# Mutational analysis of a nanobody against an anti-sigma factor antagonist

Target, an anti-sigma factor antagonist from Bacillota: MSLEVSKKYQEEQNVWIIKPVGEVDIYTSEEFKTLLVQSIEEKKSDLIVDGENLDYIDSTGLGVLISALKKAKEYEKSISIINIKPSIKKLFELTSLNKVFTIKE

Starting nanobody (VHH): QVQLVESGGGLVQPGGSLRLSCAASGRTSSIYVMNWVRQPPGKGLEWVSGILNSIDLKTYADSVEGRFTIIRDNDKKMVYLQMTSLKTEDTAVYYCARTEIGLTIRYYEGQGTQVTVSS

Folding the sequences together gives this model.
Amino acid sequence: MSLEVSKKYQEEQNVWIIKPVGEVDIYTSEEFKTLLVQSIEEKKSDLIVDGENLDYIDSTGLGVLISALKKAKEYEKSISIINIKPSIKKLFELTSLNKVFTIKE
Amino acid sequence: QVQLVESGGGLVQPGGSLRLSCAASGRTSSIYVMNWVRQPPGKGLEWVSGILNSIDLKTYADSVEGRFTIIRDNDKKMVYLQMTSLKTEDTAVYYCARTEIGLTIRYYEGQGTQVTVSS
Repeated sequence: MSLEVSKKYQEEQNVWIIKPVGEVDIYTSEEFKTLLVQSIEEKKSDLIVDGENLDYIDSTGLGVLISALKKAKEYEKSISIINIKPSIKKLFELTSLNKVFTIKE
Repeated sequence: QVQLVESGGGLVQPGGSLRLSCAASGRTSSIYVMNWVRQPPGKGLEWVSGILNSIDLKTYADSVEGRFTIIRDNDKKMVYLQMTSLKTEDTAVYYCARTEIGLTIRYYEGQGTQVTVSS
């Protein structure tokens, strides 16, 4: 159970930059979900997950991202994923979620 | 646990239309992505379109966008691929596939249905 998250809102683009540090798994997923959904609801914004310091994510964490995307789509917004490790990028590819989320390098 | 059965393939002329169907049966996860993939003659699998069940979010390969539409009918447990403005390049075996995202990730694929676009 090791997850810290920083976030920064960029007004000009109406986007949250979310930087998780550590692991998104069954033990950290509920807190992460609450943070993402509340951030989207607060600004009704797009969201960028910056994975530079994201060490691990499993299927529970993918479910959190899908829940956040559902909320974003209620406001006609989207979620982008950047700076993720090759192993995490492969997880998005194996689940076809790389077609659902915008994955940037 | 999940069985996928494609149907609706056939021979069609360039510029024509065709609707593919994918029937799903068996126990399902609450979160999954349904995809259409195709295998042109002598080539590998090529992703065509996908839909995320929970939010009805549709995605398309560049080569088919504007011509193909993925459609989901939850009540009938059906997913369709409506194809229009067909080209000879669209000739392939079309498969529906499902990736379920639960405690584990599970992949299912149907038997395929042949689409031939030829004069």

Residues are numbered sequentially along each chain, not by an antibody scheme. The target site comprised helical residues, among them Ser59, Leu62, Ile66, Leu69, Lys70, Lys73, Leu91, Thr95, Leu97, Lys99 and Val100, together with the loop residues Ile26 and Ser96. It thus combined aliphatic surface with hydroxyl groups and positive charges.

All structures and binding outcomes described here were computed, not measured. Each mutant was built from and compared with the incumbent, the best design up to that point.

## 1. Ser54Tyr/Ile55Leu/Ile105Asn

In the starting binder, Ser54 grazed target Ile66 and Lys70, Ile55 rested on target Leu69 and Lys70, and Ile105 lay against target Ser59, Leu91 and Thr95. The triple mutation greatly worsened predicted binding and was dropped. No reliable pose emerged. A polar amide at 105 may have sacrificed nonpolar packing, but its effect could not be separated from the others.

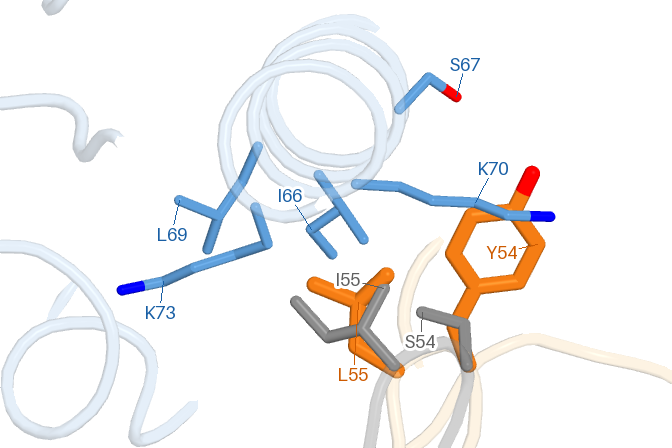
Ile55Leu and Ser54Tyr, with old side chains in gray, new ones in orange, and target residues including Ile66, Leu69 and Lys70 in blue. In every panel, a dashed line is a polar contact in that particular model; some don't hold up in repeat predictions, and the text doesn't count them.

## 2. Val33Ser/Ile55Trp/Ile101His

Binder Val33 lightly touched target Thr95, Ser96 and Leu97, Ile55 met target Leu69 and Lys70, and Ile101 sat against target Ser59, Thr95 and Leu97. When the three mutations were introduced, predicted binding declined steeply, and the incumbent stood. The mutant could not be placed with confidence. Exchanging aliphatic side chains for polar or bulky ones plausibly spoiled the fit.

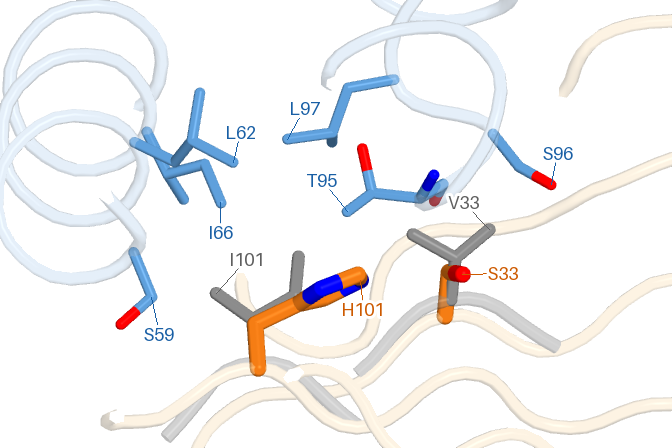
Ile101His and Val33Ser, laid onto the incumbent's pose, with target Ser59, Thr95, Ser96 and Leu97.

## 3. Leu57Gln/Ile101His/Leu103Ser

Binder Leu57 leaned on target Lys73, Ile101 contacted target Ser59, Thr95 and Leu97, and the Leu103 backbone hydrogen-bonded to target Ser59. If these mutations were made, the binder was expected to bind far worse, so none was kept. There was no dependable complex to inspect. Ile101His, shared with the previous mutant, was a possible cause, although neither mutant isolated it.

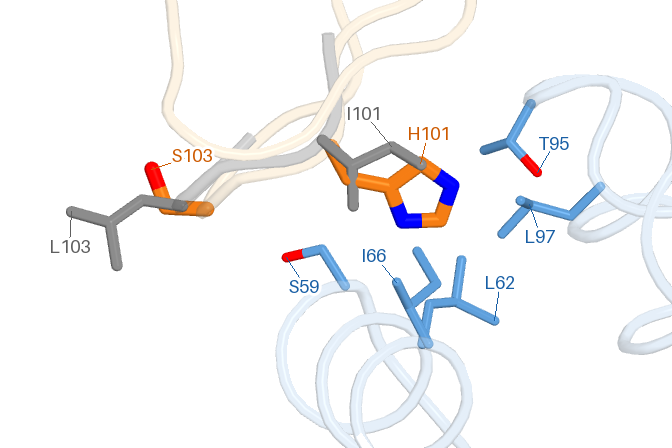
Ile101His and Leu103Ser, superimposed on the incumbent's pose, with target Ser59, Leu62, Thr95 and Leu97.

## 4. Leu52Ile/Thr99Ser/Ile105Pro

Binder Leu52 packed against target Ile66 and Val100, Thr99 against target Thr95, and Ile105 against target Ser59, Leu91 and Thr95. Per the model, the combination severely impaired recognition, and it was discarded. The binding geometry was unresolved. Proline removes a backbone amide hydrogen and may have distorted the binder's third hypervariable loop (CDR3), though altered branching at 52 or the missing methyl at 99 could also have mattered.

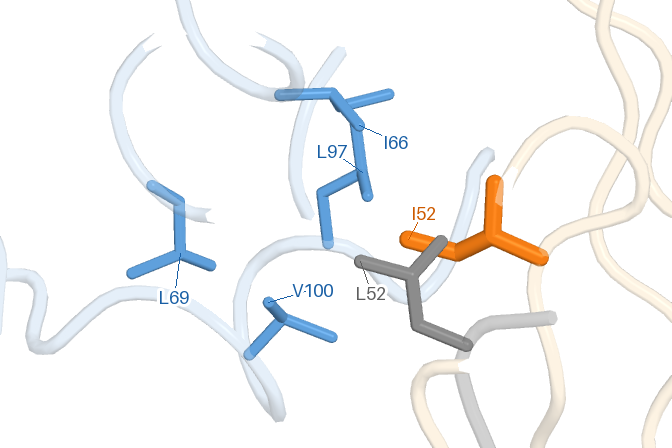
Leu52Ile with target Ile66, Leu69, Leu97 and Val100.

## 5. Ser54Asp/Ile55Leu

Binder Ser54 had only marginal contact with target Ile66 and Lys70, while Ile55 lay on target Leu69 and Lys70. The effect of the pair on predicted binding was about neutral, and the incumbent was retained.

Leu55 kept the same partners, and Asp54 merely brushed target Lys70, forming no salt bridge despite its opposite charge. Because Ile55Leu was tolerated here, Ser54Tyr or Ile105Asn became the likelier source of the loss in mutant 1.

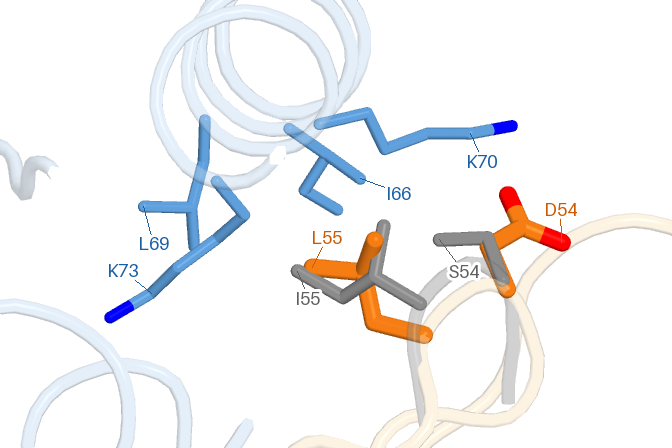
Ile55Leu and Ser54Asp with target Ile66, Leu69, Lys70 and Lys73.

## 6. Met34Asp

Binder Met34 made no persistent contact with the target. What Met34Asp did to modelled binding was leave it essentially as it was, and the mutation was not adopted. Asp34 did not engage the target either, consistent with the lack of response to so large a chemical change.

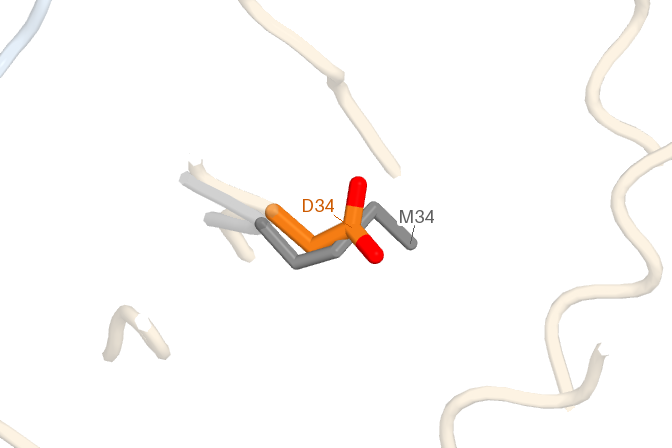
Met34Asp, with no target residue near enough to be drawn.

## 7. Ile101Val

Binder Ile101, in CDR3, nestled against target Ser59, Thr95 and Leu97. Shortening it to valine sharply worsened predicted binding, so isoleucine stayed. No credible pose was found. Valine preserves both hydrophobicity and β-branching but is one carbon smaller, which suggested that this part of the target required the full reach of isoleucine.

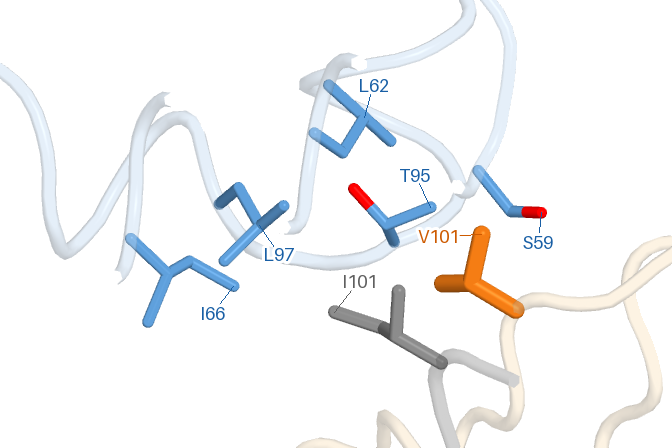
Ile101Val with target Ser59, Leu62, Ile66, Thr95 and Leu97.

## 8. Ile31Thr/Val33His/Leu57Glu

Binder Ile31 skimmed target Gly63 and Ile66, Val33 skimmed target Thr95, Ser96 and Leu97, and Leu57 packed against target Lys73. When these mutations entered the incumbent, predicted binding improved, and all three were carried forward.

Thr31 now settled onto target Ile66. His33 hydrogen-bonded to the backbone of target Thr95 and lay against target Ser96. Glu57 preserved the packing on target Lys73 and added a salt bridge, as its methylene groups and terminal carboxylate allow. Together these gains apparently outweighed the loss of a hydrogen bond from binder Asn35 to target Ser96, although no single mutation could be credited.

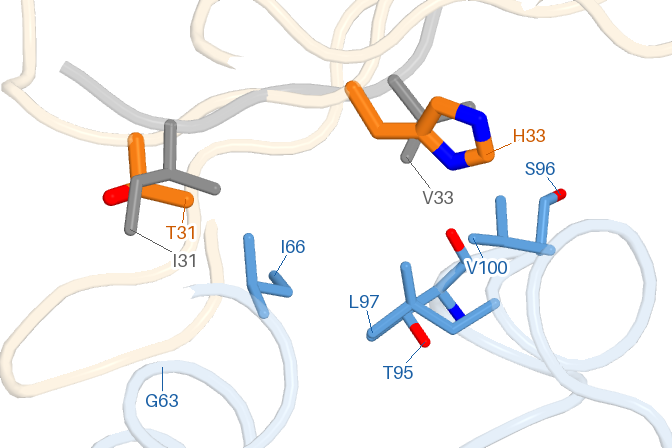
Val33His and Ile31Thr with target Gly63, Ile66, Thr95, Ser96 and Leu97.

## 9. Ile101Tyr

In the new incumbent, binder Ile101 contacted target Ser59 and Leu97. If tyrosine took its place, the binder was predicted to bind much worse, and the mutation was rejected. The complex was too uncertain to interpret. With valine also disfavored, the position seemed to demand a particular size and shape, which a phenol ring probably exceeded.

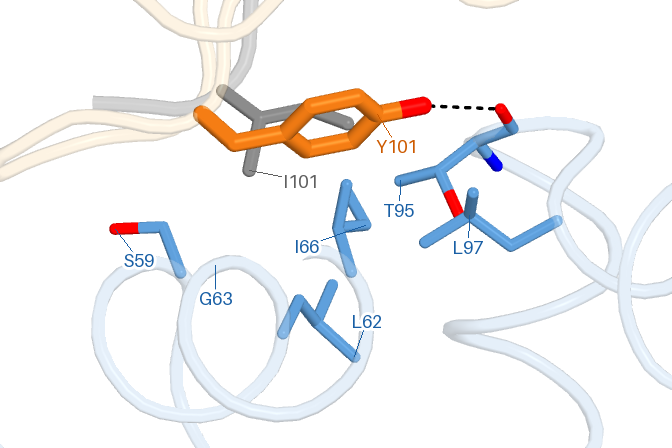
Ile101Tyr with target Ser59, Leu62, Ile66 and Leu97.

## 10. Met34Asp

Binder Met34, now following His33, still had no stable target partner. Per the model, Met34Asp enhanced recognition in this background, and it joined the incumbent. Asp34 gained no lasting target contact, so the contacts did not explain the result. An indirect effect on neighboring binder residues was conceivable, given that the same mutation had been neutral in the starting design.

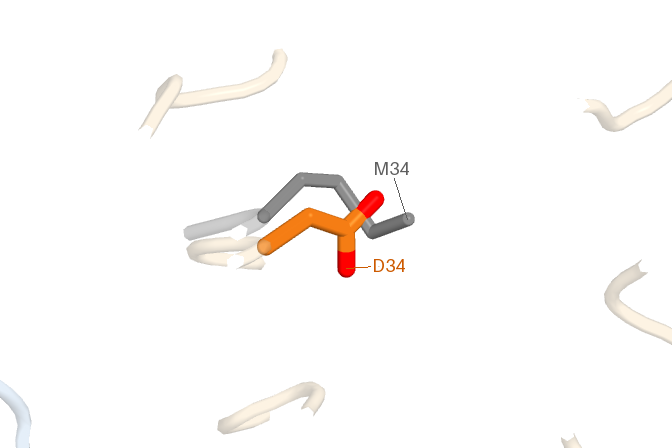
Met34Asp, shown without target residues because none lay close enough.

## 11. Leu52Tyr/Thr99Ser/Ile105His

Binder Leu52 rested on target Ile66 and Val100, Thr99 on target Thr95, and Ile105 on target Ser59, Leu91 and Thr95. The computed effect of the three mutations was strongly negative, and the incumbent was unchanged. No trustworthy pose resulted. Polar aromatic rings may have fitted poorly where aliphatic groups had packed, but Thr99Ser, also present in mutant 4, could not be excluded.

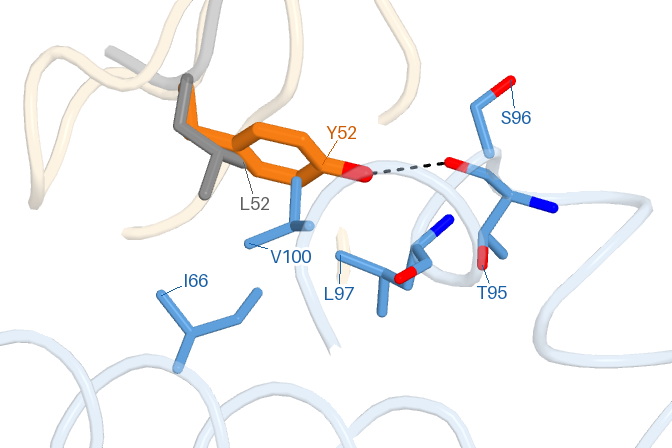
Leu52Tyr with target Ile66, Leu97 and Val100.

## 12. Thr31Ser/Ser54Trp/Ile101Tyr

Binder Thr31 lay on target Ile66, Ser54 just reached target Ile66 and Lys70, and Ile101 met target Ser59 and Leu97. What these mutations did to predicted binding was weaken it greatly, and they were set aside. The binder's placement was again uncertain. Ile101Tyr alone had already caused a large loss, so little could be inferred about the other two.

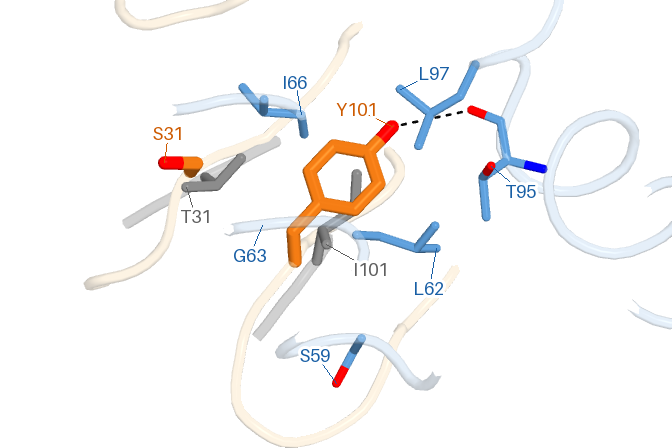
Ile101Tyr and Thr31Ser with target Ser59, Gly63, Ile66 and Leu97.

## 13. Ser30Asp/Ile105Leu

Binder Ser30 had no regular target contact, whereas Ile105 touched target Ser59, Leu91 and Thr95. The double mutation improved predicted binding, and this mutant became the incumbent.

Asp30 remained unengaged. Leu105 kept target Ser59 and Thr95 but gave up Leu91, and the backbone of binder Thr104 gained a hydrogen bond to target Ser59. Leucine, still aliphatic unlike the asparagine and histidine tried earlier and less constrained than proline, may have let the loop settle more favorably. A contribution from Asp30 remained possible.

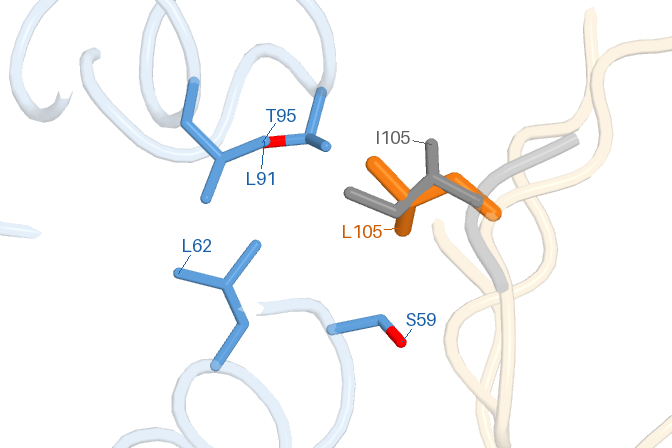
Ile105Leu with target Ser59, Leu62, Leu91 and Thr95.

## 14. Gly102Thr

Binder Gly102 hydrogen-bonded through its backbone to target Ser59. When threonine was introduced, predicted binding fell sharply, and glycine was kept. The hydrogen bond survived, so the contacts offered no explanation. Glycine can adopt backbone angles that are costly for other residues, and a β-branched replacement may have strained the loop.

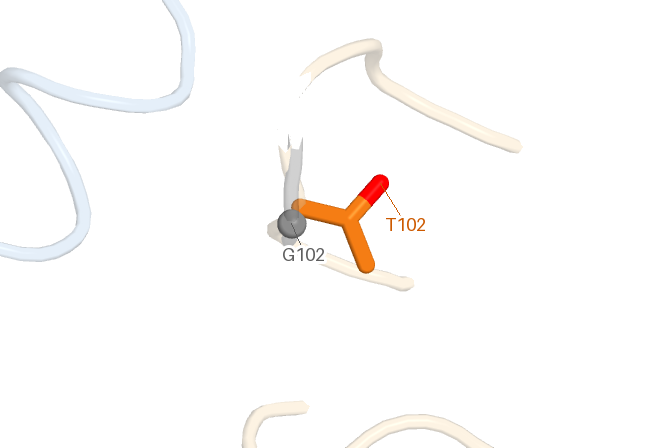
Gly102Thr, with no target residue within drawing range.

## 15. Glu57Asp/Gly102Arg/Thr104Ser

Binder Glu57 formed a salt bridge with target Lys73, and the backbones of Gly102 and Thr104 bonded to target Ser59. If all three were mutated, the binder was expected to bind far worse, so the incumbent remained.

Asp57 kept the salt bridge, and Arg102 kept its backbone bond while adding contact with target Gly63. However, binder Leu103 and Ser104 no longer bonded to target Ser59, binder Leu105 left target Thr95, and binder Thr59 lost its packing on target Lys99. This pattern suggested a displaced CDR3, possibly from the loss of glycine.

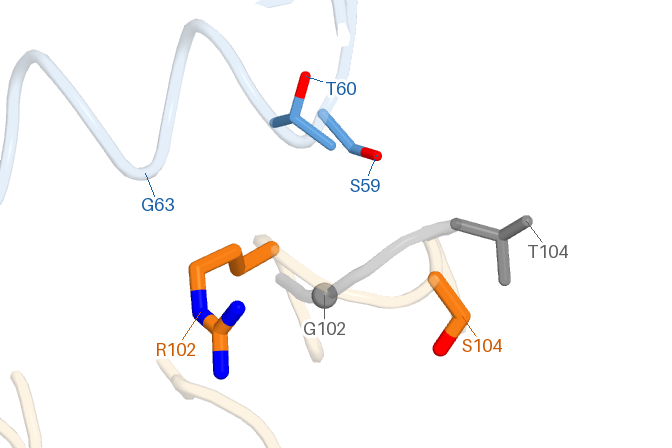
Gly102Arg and Thr104Ser with target Ser59, Thr60 and Gly63.

## 16. Gly102Lys/Leu105Ile

Binder Gly102 bonded through its backbone to target Ser59, and Leu105 rested on target Ser59 and Thr95. Per the model, the pair greatly impaired recognition and was not retained.

Lys102 preserved the backbone bond, Ile105 regained target Leu91, and binder Ile101 picked up target Thr95. Against this, binder Leu52 lost target Val100, and binder Thr104 lost its bond to target Ser59. Removing glycine was the feature common to mutants 14 to 16 and a likely cause, although the reversion at 105 may have contributed.

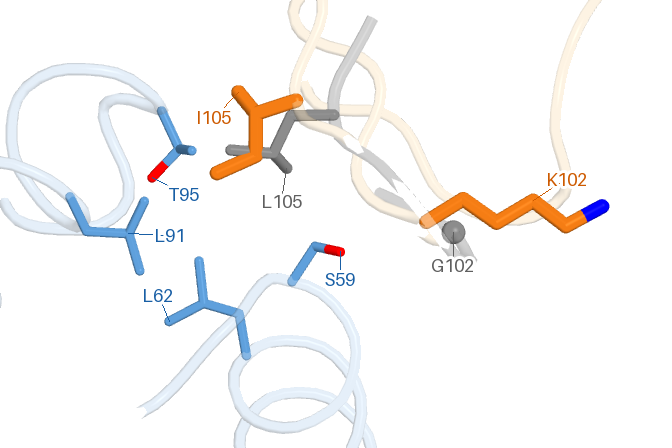
Leu105Ile and Gly102Lys with target Ser59, Leu62, Leu91 and Thr95.

## Final design and target preferences

The best design was mutant 13, which carried Ser30Asp/Ile31Thr/Val33His/Met34Asp/Leu57Glu/Ile105Leu. It was predicted to bind far better than the starting nanobody, with a confidently modelled interface.

Final sequence: QVQLVESGGGLVQPGGSLRLSCAASGRTSDTYHDNWVRQPPGKGLEWVSGILNSIDEKTYADSVEGRFTIIRDNDKKMVYLQMTSLKTEDTAVYYCARTEIGLTLRYYEGQGTQVTVSS

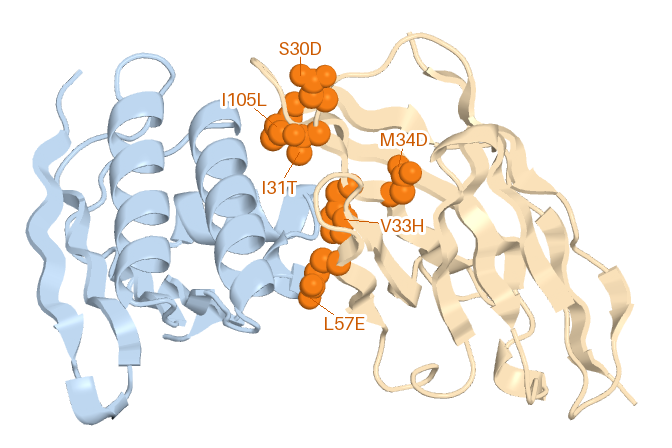
The final complex, with the target in pale blue, the binder in pale orange, and side chains that differ from the start as orange spheres.

The predictions favored a binder whose CDR3 backbone, at Gly102, Leu103 and Thr104, hydrogen-bonded to target Ser59. Around it they favored closely fitting aliphatic side chains: Ile101, finally seated on target Leu62 and Leu97, and Leu105 on target Ser59 and Thr95. Binder Leu52 covered target Ile66 and Val100, while isoleucine or leucine at 55 suited target Leu69 and Lys70. Binder Trp47 and Thr59 on target Lys99, and binder Thr99 on target Thr95, supplied further packing.

Polar binder residues were favored as a set where they found partners: Thr31 on target Ile66, His33 bonding to the backbone of target Thr95, and acidic Glu57 opposite target Lys73. Aspartates at binder positions 30 and 34 accompanied predicted gains without steady target contact.

The predictions argued most clearly against shrinking or enlarging binder Ile101 and against adding a side chain at Gly102. On the weaker evidence of combined mutations, they also disfavored aromatic residues at binder positions 52, 54 and 55, serine at 99, and polar residues or proline at 105.